# A minibinder against a bacterial GFA family protein

The target is a bacterial protein of the GFA family, or possibly one domain of it.

Target sequence: MLKGSCLCGAVTYEFDGEIDHIVCCHCSICRKYSGTAFATGSRIERSKFRLLTGTESLKEYQSSPGVHRVSCANCTSPLFTRRDATPDTLILRLGSLDTKLSAKPAAHIFVGDKAEWFDICDGMPQYETAP

Starting binder, 87 residues: SQEERERAARVQKVMDLEHKVLSQMSPEELQEYKELFDKDPEAYVEKMLRRLKEEDPNFSDADREEYKKAAKRYTKILLMFMDDPHY

Predicted structure:
Amino acid sequence: MLKGSCLCGAVTYEFDGEIDHIVCCHCSICRKYSGTAFATGSRIERSKFRLLTGTESLKEYQSSPGVHRVSCANCTSPLFTRRDATPDTLILRLGSLDTKLSAKPAAHIFVGDKAEWFDICDGMPQYETAP
Amino acid sequence: SQEERERAARVQKVMDLEHKVLSQMSPEELQEYKELFDKDPEAYVEKMLRRLKEEDPNFSDADREEYKKAAKRYTKILLMFMDDPHY
């Protein structure tokens, strides 16, 4: 059982599954949404994800048709992305996890949009767009 | 260090080669490889190594050893993205 929360604590959740893959996305939308050089994410089964508190404190932004970025309305913490085309999955933003993970990142994607001020030095595979 | 950069380049090379091989497969063959990866990852690696050597005849012993290590961590992402490039 994995648990996570936003910065202010108003939103809390649990995920009854495993995070066995982590992707670093360098596209400009992910950079702006996360406020970082890249966003971390893992595709998870929505049926195993449950909001425990703070459903009323969520704010969604549709960054492109059918793609919704979900954050805490109070503290703006990024939490997950949901897509209309794949309604049974969420993309969990792993910075919100409180539970420790054993998994490690396994790819850099959309490196064609990488922030010029950031150097990738971890030896992981890099993809101009996606595999 | 130079050694770190050379290793990163080899990791990139072998994973790009695997991606190329996977991208050439029919949907049926790709499904067979996905199922093999789930059932017996070591068998997947040995089967894929033969395909990588066929795709690049200059595939060296060093490339082979790097692929064996790299696949343990990186192949799952390739297989997940073959049908859906969004994470």

The site combines target strands bearing Val23, Arg43, Ile91 and Ile109 with neighbouring loops, including Pro125 to Pro131. The binder meets it with helix 1, helix 4 and a short tail.

Every structure, gain and loss described here is a computational estimate, not a measurement. Each design mutates the template, the best binder so far. Mutated residues are the binder's, and the partners they touch are the target's. Mutations come in groups, so explanations are inferences.

## Helix 4 and the tail

R73W+H86W replaces Arg73, which touches Lys104 and hydrogen-bonds to Pro105's backbone, and His86, which meets Arg43 and Arg83. The design comes out behind in the prediction. Trp86 reaches Ile91, but both positions lose hydrogen bonds, which added bulk may not repay.

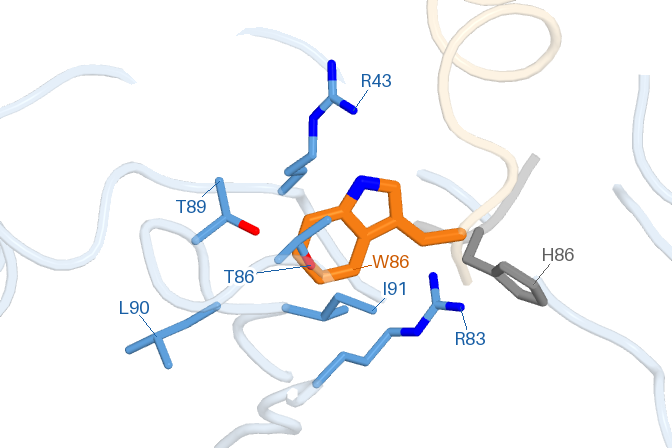
H86W near target Arg43, Arg83 and Ile91, with the old side chain gray, the new orange and target residues blue. Each close-up shows one of several predicted models, with close polar atoms joined by dashes; a bond that most other predictions lack is treated as absent in the text.

F81L+Y87F alters two aromatics: Phe81 touches Val23, Ile109 and Pro131, while Tyr87 touches Val23, Gly41, Ile91 and Ile109. This pair comes out ahead and becomes the template. Leu81 keeps Ile109 and Pro131. Phe87 shifts toward His21, Ser42 and Arg43, and its backbone bonds to Arg93. Smaller leucine may let the tail settle differently.

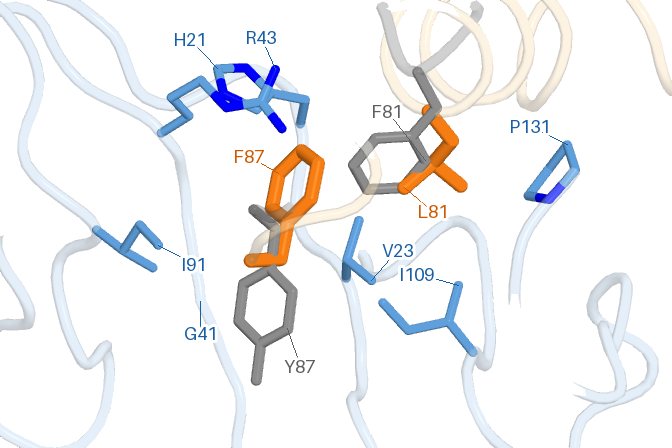
Y87F and F81L among target Val23, Arg43, Ile109 and Pro131.

H19M+I77N changes His19, beside Pro131, and Ile77, against His21, Val23 and Ala106. The prediction puts it behind. Met19 adds Tyr127, while Asn77 trades Val23 for a hydrogen bond to Ile22's backbone. Burying an amide may cost more than that bond returns.

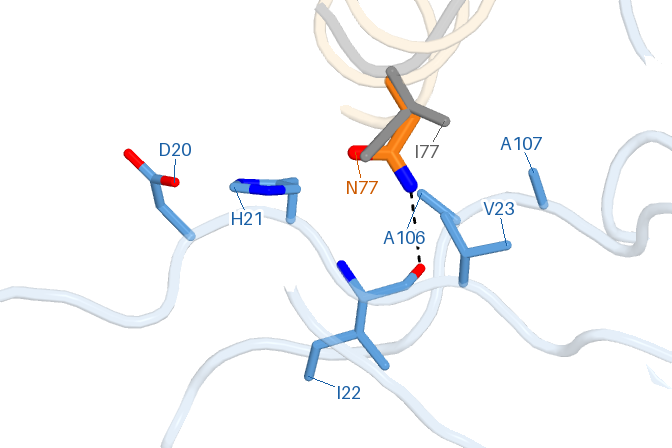
I77N near target His21, Ile22, Val23 and Ala106.

I77T+F87Y revisits Ile77 and returns a hydroxyl to the ring lying by His21 and Arg43. It comes out ahead, and both mutations join the template. Thr77 retains only Ala106, while Tyr87 hydrogen-bonds to His21 and Arg43 and regains Ile91 and Ile109. Tyrosine plausibly suits a pocket with nonpolar walls and a polar rim.

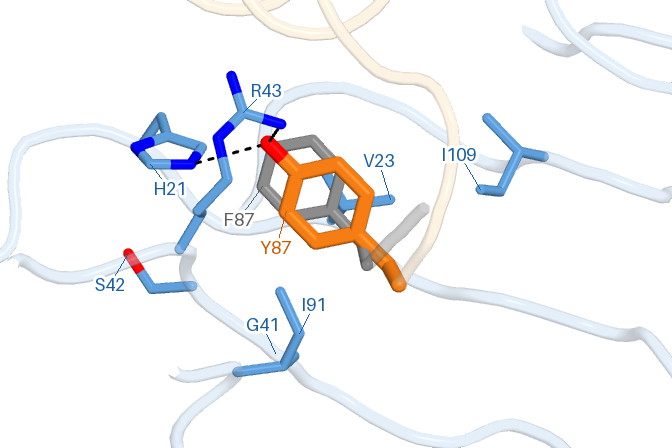
F87Y among target His21, Arg43, Ile91 and Ile109.

T77L+D84G replaces Thr77, next to Ala106, and Asp84, which touches Arg43 and forms a salt bridge with Arg83. The design falls behind. Leu77 adds Val23 and Ala107, but glycine has no charge to offer, and binder Tyr87 loses its bonds to His21 and Arg43. The tail probably loosens.

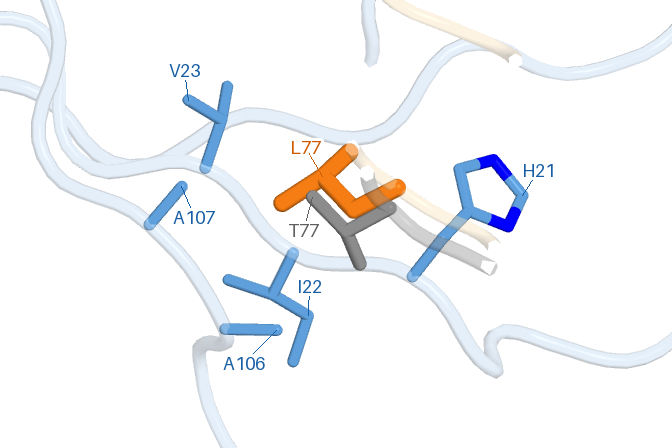
T77L beside target Val23, Ala106 and Ala107.

M80W+Y87W enlarges Met80, which rests on His21, and the hydrogen-bonding Tyr87. In the prediction it trails the template. Both tryptophans touch His21 and Arg43, but neither keeps its predecessor's hydrogen bonds, suggesting that ring size cannot replace polar fit.

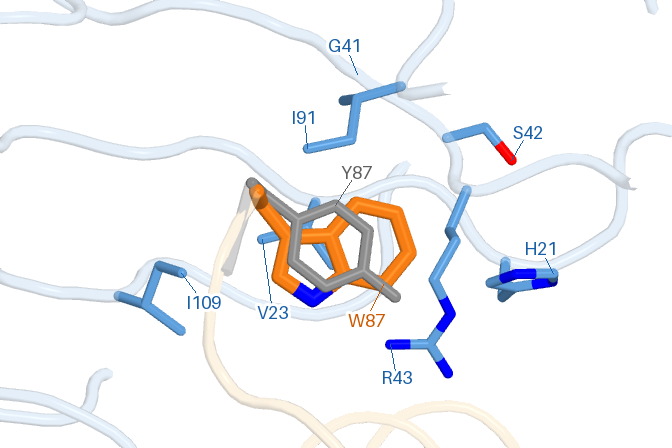
Y87W near target His21, Val23, Arg43 and Ile109.

## The proline-rich loop and the strands beside it

Q12N+L78A shortens Gln12, which lies along Pro125 and Gln126, and Leu78, which covers Pro131. The result is far behind. Asn12 keeps the hydrogen bond to Gln126's backbone but fits less closely, and Ala78 hardly reaches Pro131. Lost nonpolar cover is a likely cause.

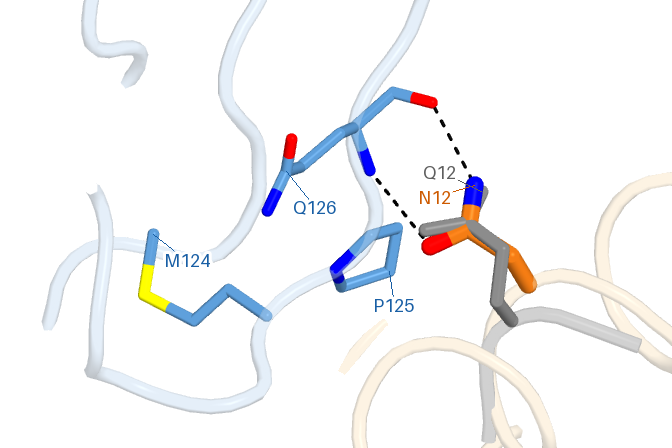
Q12N beside target Met124, Pro125 and Gln126.

V11T+K76L+D84R+Y87H changes Val11 on Pro125, the salt bridges from Lys76 to Asp20 and Asp84 to Arg83, and the pocket tyrosine. It comes out far behind. Thr11 keeps its contact, but both original bridges vanish, although Arg84 pairs with Asp88. His87 moves to Cys25, Cys27 and Cys30, and vacating the pocket probably contributes.

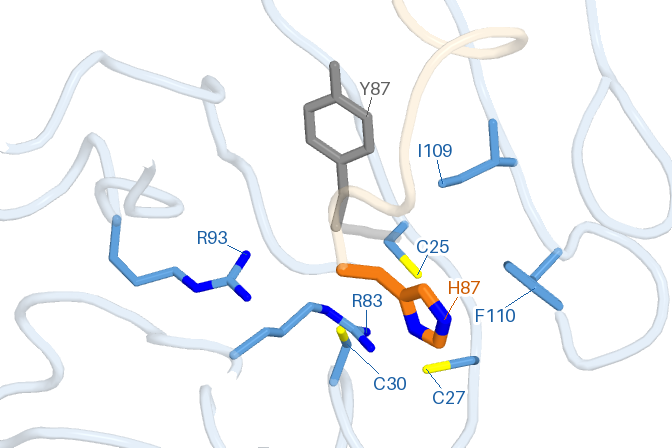
Y87H near target Cys25, Cys27, Cys30 and Phe110.

D16S+L78Y alters Asp16, which only grazes Tyr127, and Leu78 on Pro131. The prediction places this far behind. Ser16 has no lasting partner, and Tyr78 adds Tyr127, yet binder Gln12 loses its hold on Pro125 and Gln126. The larger ring may push helix 1 away.

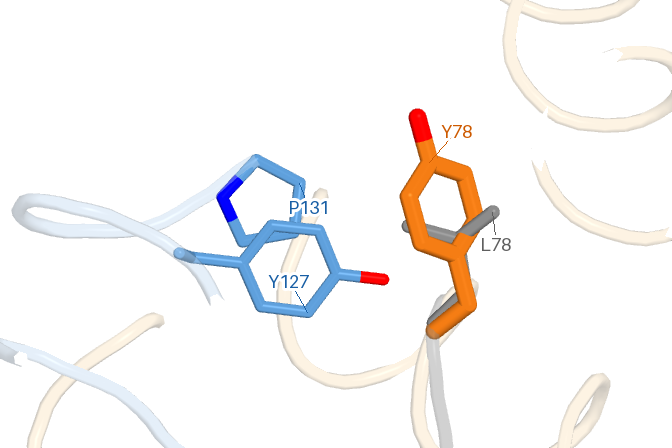
L78Y beside target Tyr127 and Pro131.

V11Y+Q12V+R73W+D84W replaces Val11 and Gln12 at Pro125, Arg73 at Pro105 and Asp84 at Arg83. It lands far behind, and the binder cannot be placed reliably. Losing several polar anchors could matter, but no dependable contacts are available to confirm this.

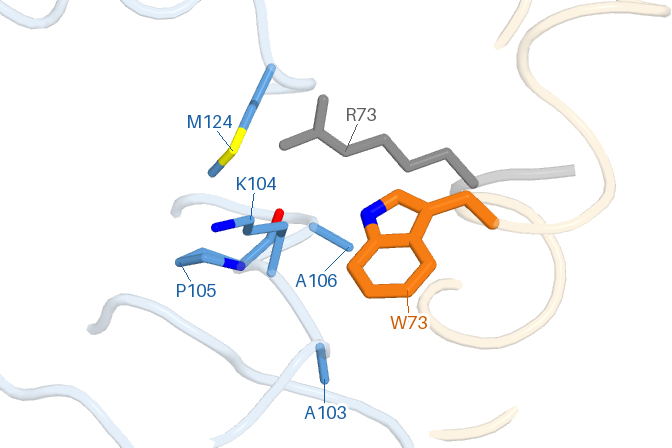
R73W laid onto the earlier design's pose, near target Lys104, Pro105 and Ala106.

A8G+R73N+L78I+Y87H changes Ala8, marginally near Gly123, along with Arg73 at Pro105, Leu78 at Pro131 and Tyr87 in its pocket. This design comes out behind. Gly8 stays marginal and Ile78 adds Tyr127, but Asn73 loses the bond to Pro105. His87 again drifts toward the cysteines, apparently a poor substitute for tyrosine.

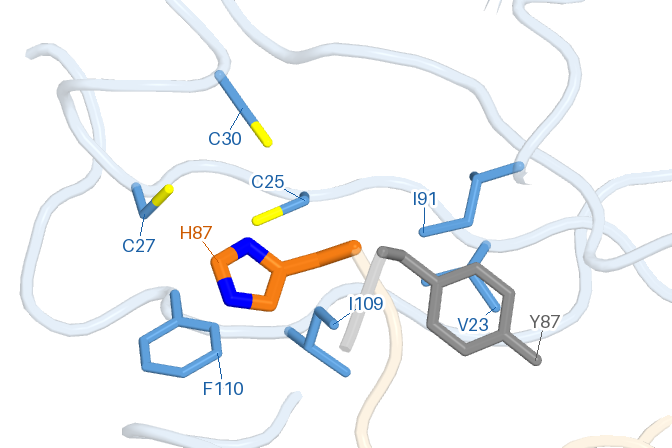
Y87H among target Cys25, Cys27, Cys30 and Ile109.

L78Y+D83P replaces Leu78 on Pro131 and Asp83, which scarcely meets Arg43. The pair finishes far behind, with no trustworthy placement of the binder. Tyrosine may crowd the interface, and proline may distort the end of helix 4.

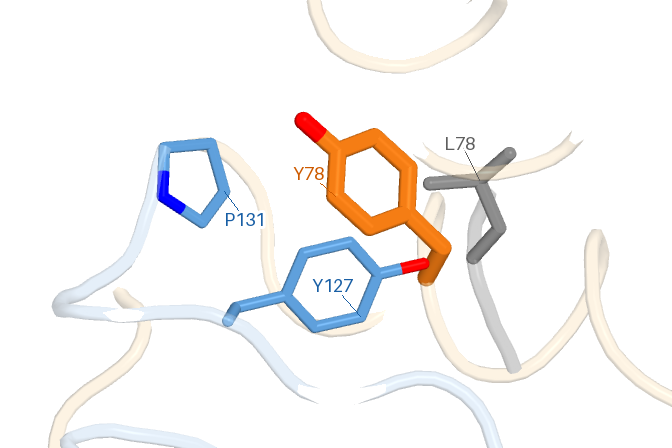
L78Y with target Tyr127 and Pro131.

## The hydrophobic patch and its arginine rim

A71I+M80E+L81M+P85G changes Ala71, without a stable partner; Met80, on His21; Leu81, on Val23, Ile109 and Pro131; and Pro85, loosely near Ala130. It comes out far behind in the prediction. Ile71 and Gly85 add no contacts, Met81 spreads to Ala107 and Tyr127, and position 80 loses its backbone bond to Arg43. Glutamate may be unwelcome near target Asp20, and glycine may slacken the tail.

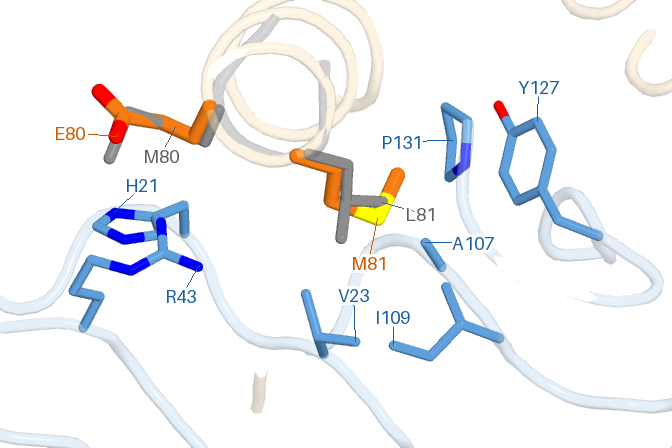
L81M and M80E near target His21, Val23, Ile109 and Pro131.

L81E+Y87R puts charges in place of two residues that share Val23 and Ile109. The design drops far behind. Glu81 loses Ile109, and Arg87 leaves the pocket for Phe110 and Arg69. A nonpolar patch bordered by arginines probably accommodates neither charge.

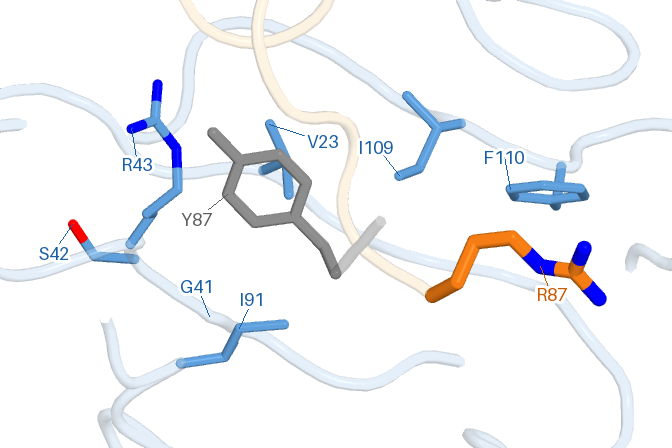
Y87R with target Val23, Arg43, Ile109 and Phe110.

A8R+T77I+L81Y+D83S alters the peripheral Ala8 and Asp83, Thr77 at Ala106, and Leu81 on the patch. The prediction leaves it far behind. Arg8 bonds to Cys121's backbone, Ile77 regains His21 and Val23, and Ser83 has no steady partner. Tyr81 swaps Ile109 for Arg43, while binder Tyr87 loses His21, which suggests crowding.

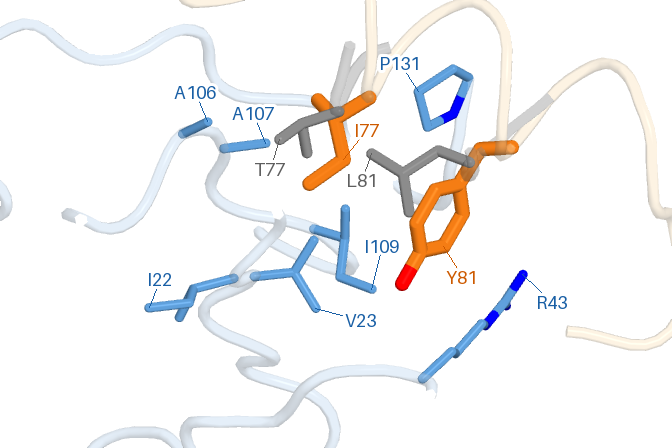
L81Y and T77I near target Val23, Arg43, Ala106 and Ile109.

R73A+D84Q removes the charged side chains that engage Pro105 and Arg83. It comes out behind. Ala73 makes almost no contact, and Gln84 keeps the backbone bond to Arg43 but reaches Thr86 instead of bridging to Arg83. Both polar links likely help.

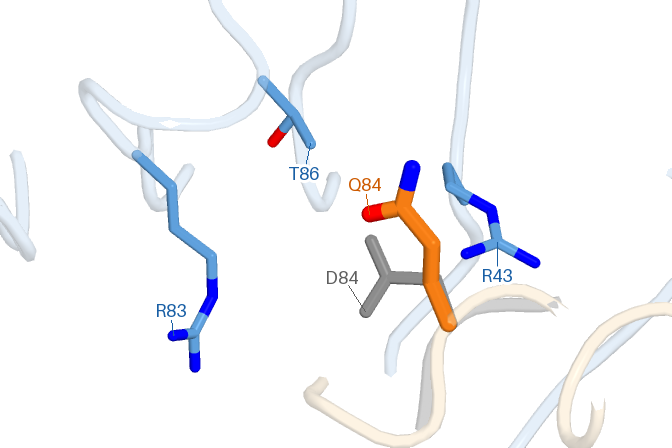
D84Q beside target Arg43, Arg83 and Thr86.

## Helix 1 and the edges of the site

A8P+Q12M+D83E+Y87E changes the lightly engaged Ala8 and Asp83, Gln12 at Gln126, and the pocket tyrosine. This combination ends far behind. Pro8 and Glu83 gain nothing, Met12 loses the hydrogen bond, and Glu87 touches only Cys25 and Ile109. The binder seems to loosen at both ends of the site.

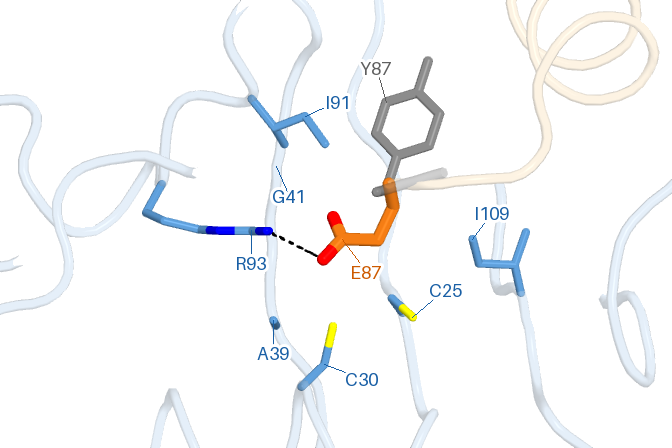
Y87E near target Cys25, Ile91 and Ile109.

V14Y+H19A+S60N+M80F changes Val14 and Ser60, neither in steady contact, plus His19 at Pro131 and Met80 at His21. The design comes out ahead in the prediction, and all four mutations are kept. Tyr14 and Asn60 remain off the interface, Ala19 still touches Pro131, and Phe80 covers Asp20 as well as His21. The flat ring may suit this edge, though its share cannot be isolated.

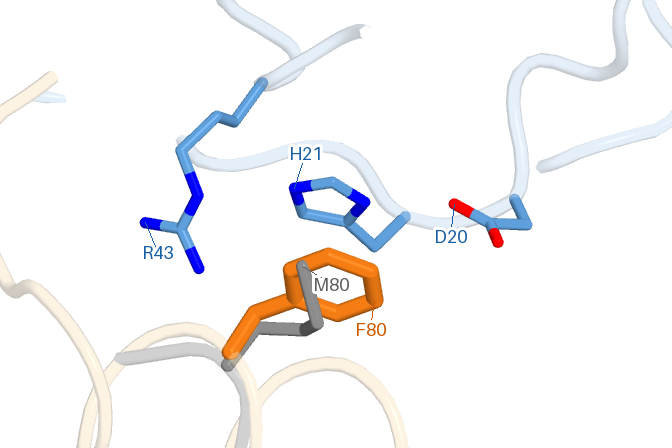
M80F against target Asp20, His21 and Arg43.

## What the target wants

That last design is the best overall, far ahead of the start in the prediction, with a confidently modelled interface. It carries V14Y+H19A+S60N+I77T+M80F+F81L, with tyrosine restored at 87.

Final sequence: SQEERERAARVQKYMDLEAKVLSQMSPEELQEYKELFDKDPEAYVEKMLRRLKEEDPNFNDADREEYKKAAKRYTKTLLFLMDDPHY

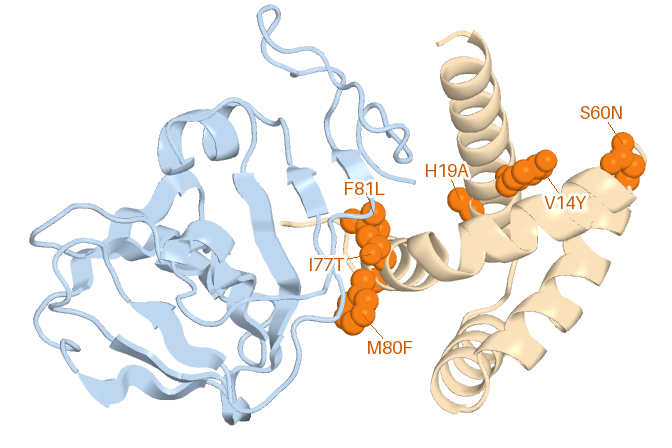
The final complex, target pale blue and binder pale orange, with side chains that differ from the start as orange spheres.

The predictions favor tyrosine at binder position 87, filling the target's Val23, Ile91 and Ile109 pocket while hydrogen-bonding to His21 and Arg43. They favor leucines at 78 and 81 over target Pro131 and the nonpolar patch, a small threonine at 77, and phenylalanine at 80 against target His21. On the polar side, they favor keeping binder Asp84 opposite target Arg83, Gln12 along target Pro125 and Gln126, and Arg73, although its bond to target Pro105 is not evident in the final model.

The predictions disfavor designs with charges at 81 or 87, histidine or tryptophan at 87, alanine or tyrosine at 78, or loss of the acid at 84. These preferences come from grouped mutations, but they suggest that extra contacts help little when they displace the tail or helix 1.